The target is a DUF309 domain-containing protein from unclassified Chloroflexota, possibly a single domain of it.

Target sequence: MSGSGRTPPRTVRQGGRLKAYRPIGEVERRAAFAAAVAAYERGDAFLAHELLEPAWMGTADEAERDLYQGLIKLAAAEVHAVRGNATGVGKNLRGALQRLERADRGGFHGGLDLPALCGAIAARLAGLEAGDEWASRPLAKPILPGR

Starting binder: MTPVEQAVAFIYEEAVELDFDPAMVELMLLYRAETGGPGPLAGFTPEEQERVVRESVRAAARRERERRRRR

Structure prediction before any mutation:
Amino acid sequence: MSGSGRTPPRTVRQGGRLKAYRPIGEVERRAAFAAAVAAYERGDAFLAHELLEPAWMGTADEAERDLYQGLIKLAAAEVHAVRGNATGVGKNLRGALQRLERADRGGFHGGLDLPALCGAIAARLAGLEAGDEWASRPLAKPILPGR
Amino acid sequence: MTPVEQAVAFIYEEAVELDFDPAMVELMLLYRAETGGPGPLAGFTPEEQERVVRESVRAAARRERERRRRR
């Protein structure tokens, strides 16, 4: 079949659901991950989110996917904070925490201190529940703690 | 489902997962189309990409209207 030359994306199961899978090599995934970490720490959460998407789709390893999607959601929380949407901040931080905890249990950390990062996310979620203004605003120093 | 329909469904799921409104969905997809970016637009012709963007923004708009009707 030659038509438009399109092949449907493959799928892989992640967290009990079928998700897009478009494999790329480990070197490319690690480069995208490193670039995304740098972008996030510069405060460019939108770029960090965009760089992580192909890395996430590019692996079938569930723990690796959880790491990348956890960071995607963490970056999306910052996008919402810039736009003044505290509900979106909270939803994305909860989803990020869930994925990052799964990634940590699965042994895929990408050089990040996932327990420390999850602790910071949980503290921010507690701040949102308490109505603390800082928790819904963009982070002054977005940091992804290293091991 | 066609490849275009699959891409639209994927983008809708992404928007729900990230709580992105229609404006954010459009920005994300225009960025991906402009940069030749990775993900669900990879390998589509410009015409197919335009259709994916248009249909995805429309789906996000429907979701936003439904959300506004809830209490």
């Amino acid at each position: 079949m030659s038509g438009s030359g399109r092949t449907p994306p493959r799928t892989v199961r992640q967290g009990g659901r079928l998700k897009a899978y478009r494999p790329i090599g480990e070197v490319e995934r690690r480069a995208a991950f490193a670039a995304a970490v740098a972008a996030y720490e510069r405060g460019d959460a939108f770029l960090a989110h965009e760089l992580l998407e192909p890395a996430w789709m590019g692996t079938a390893d569930e723990a690796e996917r959880d790491l990348y999607q956890g960071l995607i959601k963490l970056a999306a929380a910052e996008v919402h904070a810039v736009r003044g949407n505290a509900t979106g901040v909270g939803k994305n931080l909860r989803g990020a925490l869930q994925r990052l905890e799964r990634a940590d249990r699965g042994g895929f950390h990408g050089g990040l201190d996932l327990p420390a990062l999850c602790g910071a996310i949980a503290a921010r979620l507690a701040g949102l529940e308490a109505g603390d203004e800082w928790a819904s605003r963009p982070l002054a120093k977005p940091i992804l703690p290293g091991r | 489902m066609t490849p275009v329909e699959q891409a639209v469904a994927f983008i809708y799921e992404e928007a729900v997962e990230l709580d992105f409104d229609p404006a954010m969905v459009e920005l994300m997809l225009l960025y991906r189309a402009e940069t030749g970016g990775p993900g669900p637009l990879a390998g589509f012709t410009p015409e197919e990409q335009e259709r994916v963007v248009r249909e995805s923004v429309r789906a996000a708009a429907r979701r936003e209207r439904e959300r506004r009707r809830r209490r």

All the structures and binding outcomes here come from computation, and none has been measured.

The first variant applies F10A and F44L to the starting binder, our initial template, and computed binding goes down. In the template, F10 on the binder's first helix rests against target A20, W56 and M57, while F44, in a loop, lies against target R6. The variant has no reliably modelled position on the target. Both edits remove an aromatic ring, but neither can be blamed individually, and the template stays.

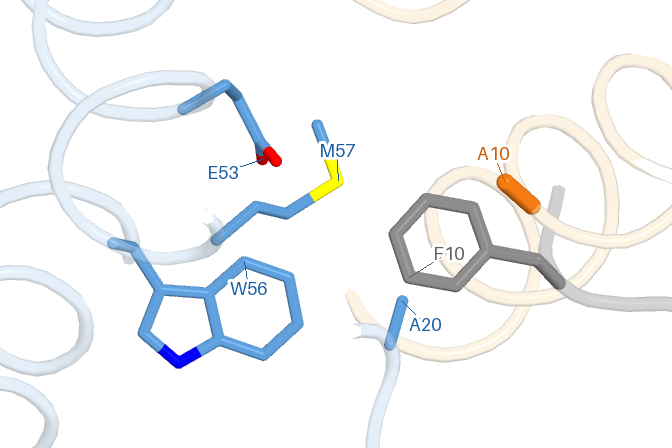
The F10A edit near target A20, E53, W56 and M57, with the old side chain gray, the new one orange and target residues blue. Throughout, dashed lines are the polar contacts of just the one model drawn; only those that persist from model to model count as bonds in the text.

L18I with E48I leaves computed binding about unchanged. Binder L18, at the end of the first helix, nestles among target H49, I72, K73 and A76. Isoleucine, which branches closer to the backbone, keeps only H49 and A76, though the backbone hydrogen bonds to target H80 and N92 survive. On the third helix, E48I gives up a salt bridge to target R6. These losses appear tolerable, but the pair is not adopted.

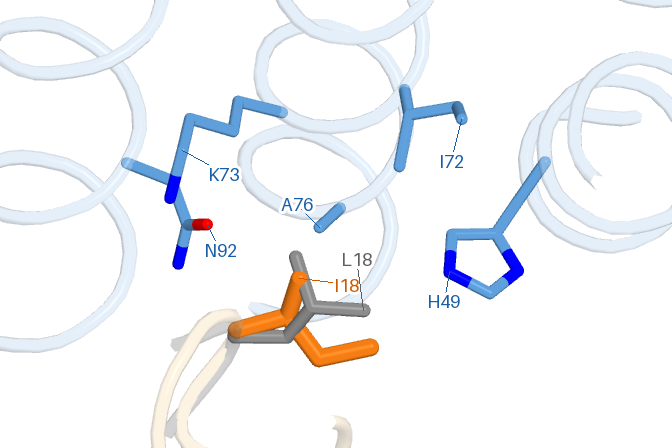
The L18I edit with target H49, I72, K73, A76 and N92.

Y31F together with F44L is predicted to be advantageous. Position 31, on the binder's second helix, lies against target F46 and E50 with either ring, suggesting that the tyrosine hydroxyl is dispensable. L44 lacks the steady contact F44 made with target R6. The contacts do not explain the gain or divide it between the edits. Both enter the template.

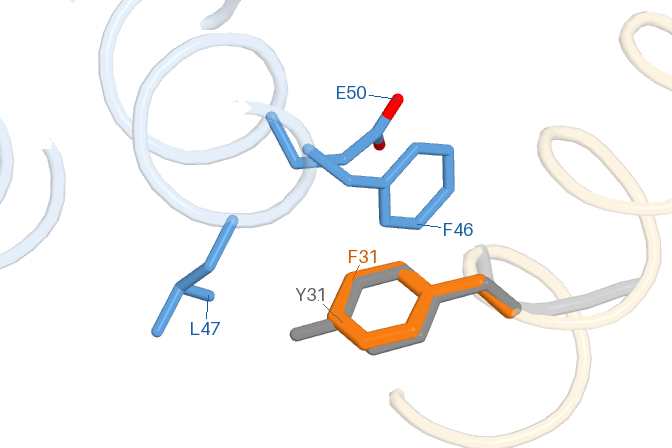
The Y31F edit beside target F46, L47 and E50.

For L18Y with A23S, the predicted effect is strongly negative. Binder L18 had been seated against target I72 and A76, whereas A23, on the second helix, only grazed target R83. The variant cannot be placed with confidence. A plausible reading is that a site accepting leucine or isoleucine has no room for tyrosine, although A23S may contribute. The template is kept.

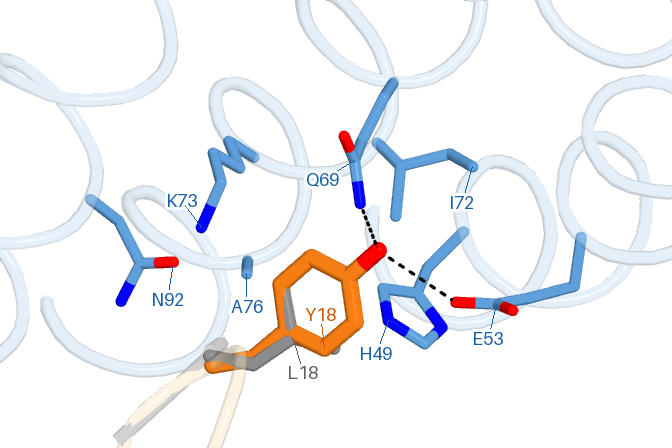
The L18Y edit among target H49, I72, K73, A76 and N92.

M24V is expected to hurt badly. From the second helix, the binder's methionine reaches target F46, V79 and R83, and with valine no dependable arrangement of the complex emerges. Valine is also hydrophobic, but it is shorter and less comfortable in a helix, so the likely requirement is a flexible chain long enough to span this patch. M24 stays.

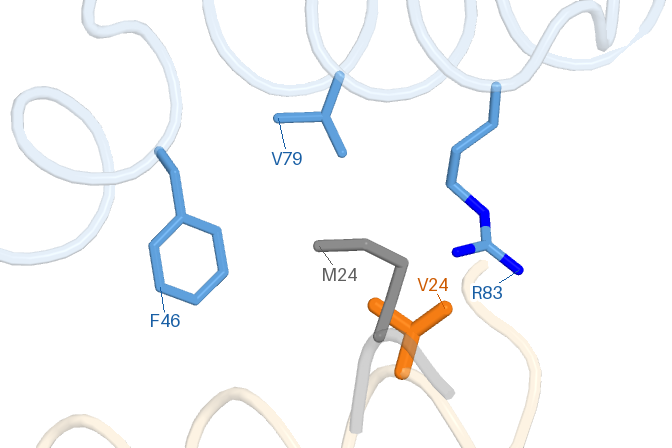
The M24V edit facing target F46, V79 and R83.

With G37L and A42S, computed binding goes up. Both sit in the loop after the binder's second helix, and neither original residue held a steady target contact. L37 now leans on target E50, whose side chain offers nonpolar carbons beneath its charged tip, while S42 still makes no lasting contact. Binder E17 also gains packing against target K73. Leucine is the more obvious contributor, though this pair cannot establish that. Both edits are carried forward.

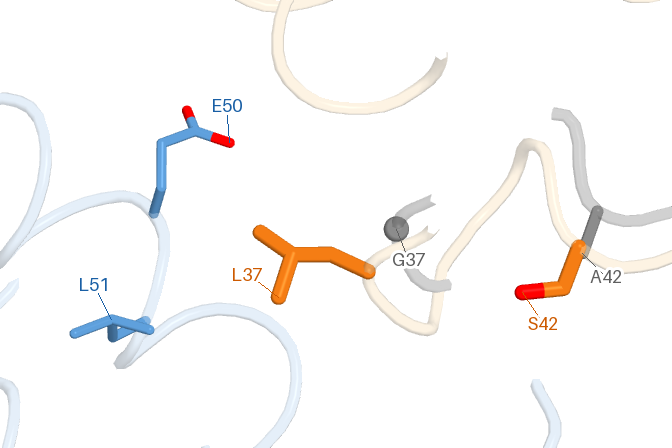
The G37L and A42S edits, with target E50 and L51.

L37Y is computed to be unfavorable. The tyrosine in this binder loop meets target P54 but gives up the leucine's contact with target E50. Aromatic rings often pack well on proline, yet here the exchange does not pay, perhaps because a rigid ring fits the surface less closely. The template retains L37.

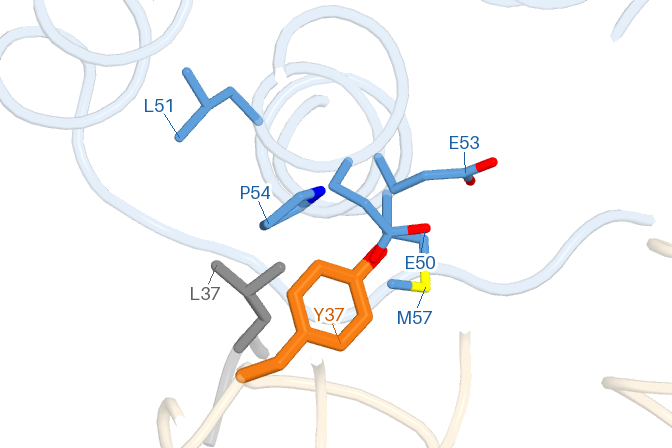
The L37Y edit near target E50, L51, E53, P54 and M57.

Computed binding goes down with G39V. This loop glycine only brushes target Y21 and M57. Valine makes a fuller contact with M57, but binder L18 loses its contact with target H49. Glycine permits backbone shapes that branched residues resist, so the added packing may come at the cost of a strained loop. The edit is dropped.

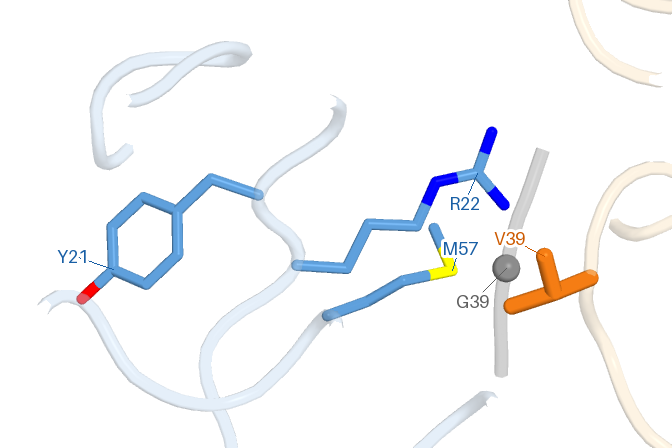
The G39V edit with target Y21, R22 and M57.

R32Y is predicted to be severely damaging. On the second helix, binder R32 both lies along target E50 and forms a salt bridge with it. Tyrosine hydrogen-bonds to the E50 backbone and touches target E50 and P54, but cannot supply the charge. The binder shifts, and its L37 and P38 lose their contacts with target E50 and P54, respectively. The salt bridge probably helps hold this region in register, and R32 is kept.

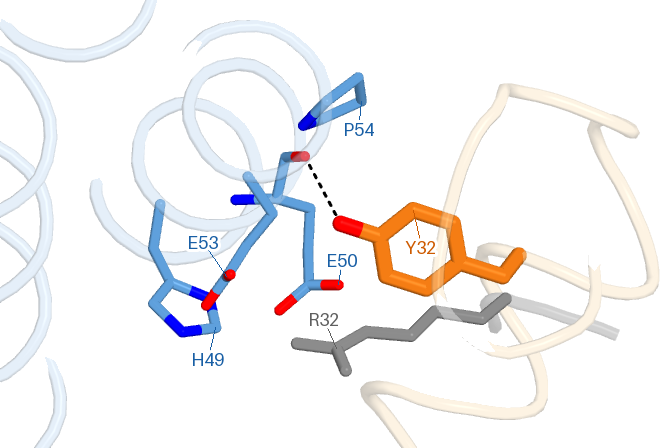
The R32Y edit beside target H49, E50, E53 and P54.

The predicted effect of G39I is negative. Isoleucine reaches target P54 as well as M57, well beyond the glycine's light touch. However, binder L18 again loses target H49, and binder E14 comes close to the similarly charged target E50. As with valine, a branched residue in this loop seems to disturb the fit elsewhere, so the template keeps glycine.

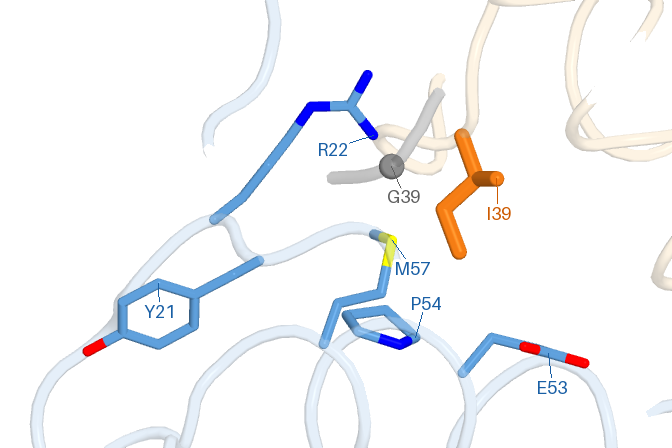
The G39I edit near target Y21, R22, E53, P54 and M57.

L27R is expected to help. This second-helix position touches target F46 before and after the edit. Arginine can lay its long chain against an aromatic ring while leaving its charge exposed to water or near the ring face, which may suit this spot. Binder F20 also gains contact with target V79, and binder M28 with target H49, hinting at better seating. R27 joins the template.

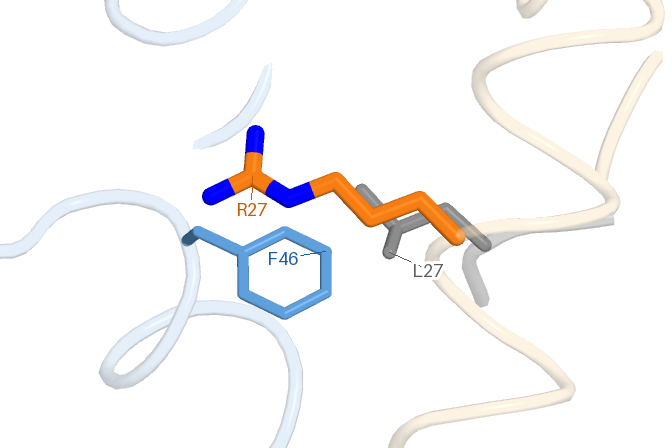
The L27R edit next to target F46.

F10K with E14K sends computed binding sharply down. On the binder's first helix, F10 had covered target A20, W56 and M57, and E14 sat near the like charge of target E53. Reversing that charge looks attractive, but the variant has no trustworthy modelled placement. Two new lysines could be repelled by target K19 and K73, although their separate effects are unknown. Neither is retained.

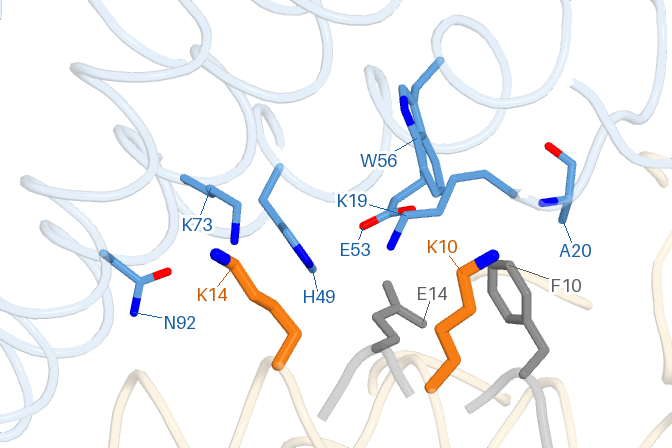
The F10K and E14K edits, with the variant laid onto the earlier design's pose, near target K19, A20, E53, W56 and K73.

Q6E is computed to be highly unfavorable. The glutamine, early in the binder's first helix, rests on target P9, while the similarly sized glutamate finds no steady partner. Farther away, binder D19 trades its backbone hydrogen bond with target H80 for a hydrogen bond to target N85, and binder M24 loses target V79. The added charge may unsettle how the helix sits. Q6 stays.

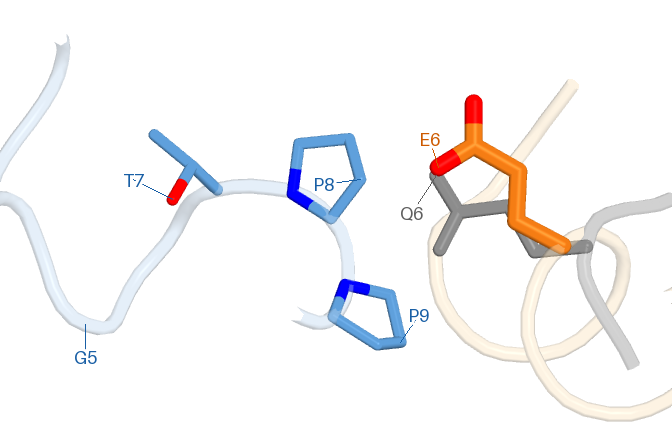
The Q6E edit by target G5, T7, P8 and P9.

For M1Q, the predicted effect is large and negative. Neither residue at the binder's N terminus makes a steady target contact, so local packing offers no explanation. Among several distant changes, binder E14 replaces E13 as the salt-bridge partner of target K19, and binder D19 again loses its backbone bond to target H80. The template is unchanged.

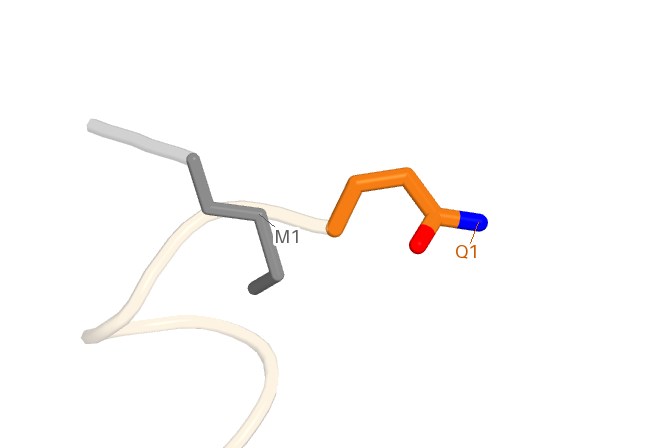
The M1Q edit, with the old binder laid onto the new pose and no target residue close enough to draw.

L37G, which restores the original loop residue, is expected to hurt. The template's leucine bridges target E50 and P54, and glycine holds neither. Neighboring binder P38 also loses target P54, and new contacts elsewhere do not compensate. Because S42 is still present, this variant isolates the value of the leucine, which remains in the template.

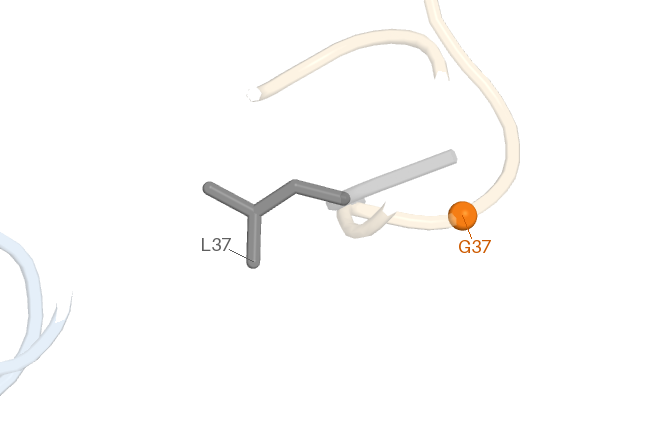
The L37G edit, with the old binder laid onto the new pose and no target residue within drawing range.

F10A, now made alone, is computed to be favorable. Alanine gives up the ring's contacts with target A20, W56 and M57, but the backbones of binder G39 and G43 gain hydrogen bonds to target R22 and R6, respectively. Removing bulk from the first helix may let the loop settle against the target. The same A10 and L44 combination fared worse in the starting binder, so its effect apparently depends on the edits adopted since. A10 enters the template.

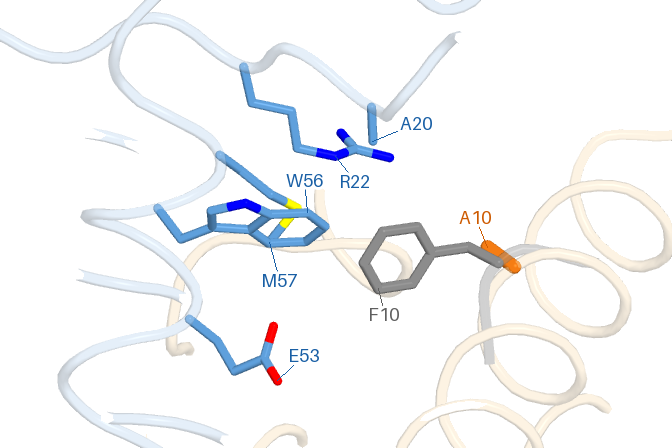
The F10A edit with target A20, R22, E53, W56 and M57.

E14Q with D21N is predicted to be very damaging. On the first helix, Q14 replaces a like-charge encounter with a hydrogen bond to target E53. In the loop that follows, however, N21 only skims target R83, with which D21 formed a salt bridge. That lost charge pair is a plausible cause, but E14Q cannot be cleared of a share. Both edits are discarded.

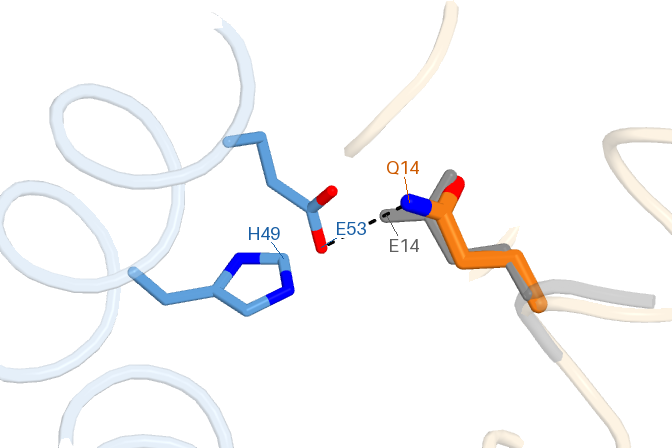
The E14Q edit near target H49 and E53.

With L44A, computed binding goes down steeply. The loop leucine makes only glancing contact with target R6, and alanine makes no steady contact. Yet binder P3, Q6 and E13 lose their respective partners, target R6, P9 and K19. Leucine may support the binder's own fold and thereby position the first helix. L44 is kept.

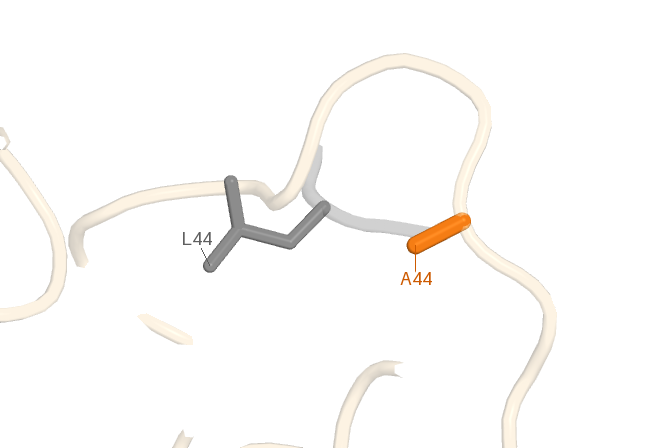
The L44A edit, with the old binder laid onto the new pose and no target residue near enough to show.

E14Q paired with L44Q is also computed to be strongly unfavorable. Binder Q14 now lies against target W56, no longer placing a negative charge by E53, and Q44 loses the faint contact with target R6. The same first-helix contacts disappear as with L44A, which points toward a need for hydrophobic bulk at position 44 without excluding harm from E14Q. The template stands.

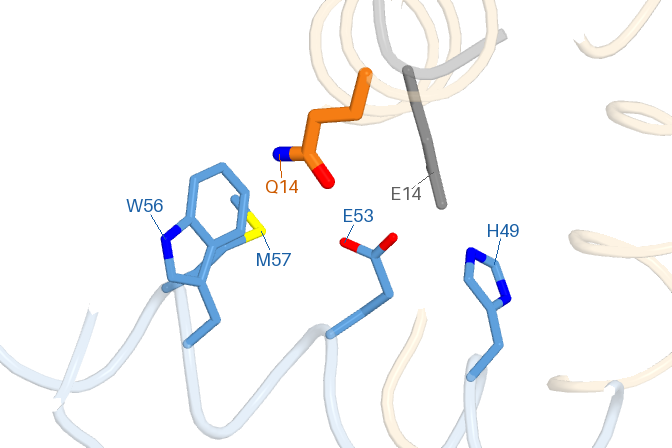
The E14Q edit among target H49, E53, W56 and M57.

The best design is this template, carrying F10A, L27R, Y31F, G37L, A42S and F44L. Its interface is confidently modelled, and its predicted binding is far better than that of the starting binder.

Final binder: MTPVEQAVAAIYEEAVELDFDPAMVERMLLFRAETGLPGPLSGLTPEEQERVVRESVRAAARRERERRRRR

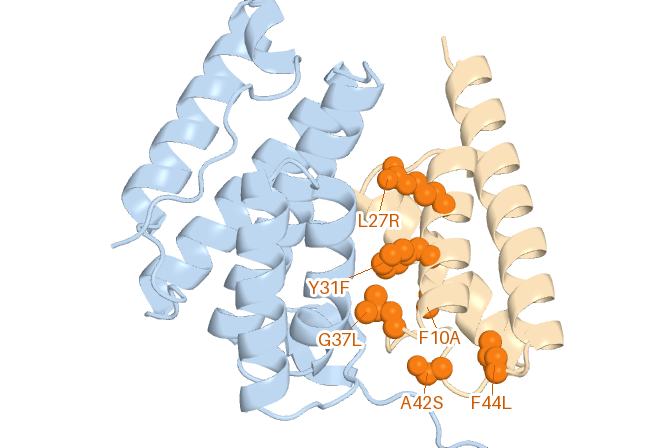
The whole final complex, with the target pale blue, the binder pale orange and side chains that differ from the start as orange spheres.

The predictions favor a hydrophobic center with well-fitted side chains. Binder position 18 suits leucine, or apparently isoleucine, against target A76, with its backbone bonded to target H80 and N92. Binder F20 covers target H49, A76 and H80, and position 24 needs methionine's reach across target F46, V79 and R83. Arginine at 27 and phenylalanine at 31 complete the cover of target F46.

Around that center, the modelled interface pairs opposite charges: binder R32 with target E50, binder D21 with target R83, and binder E17 with target R17, K73 and R99. Of these, only R32 was edited alone, and E17 was never edited. The long binder loop does best with leucine at 37 against target E50 and P54, glycine at 39, and hydrophobic bulk at 44. In that setting, a small residue is preferred at binder position 10, and glutamine is preferred to glutamate at 6.

The predictions argue against tyrosine at binder positions 32, 37 and probably 18, valine at 24, and branched residues at 39. They also counsel care with M1, despite its lack of contacts, and with E14, since every variant that removed its apparent clash fared much worse, though always alongside another edit.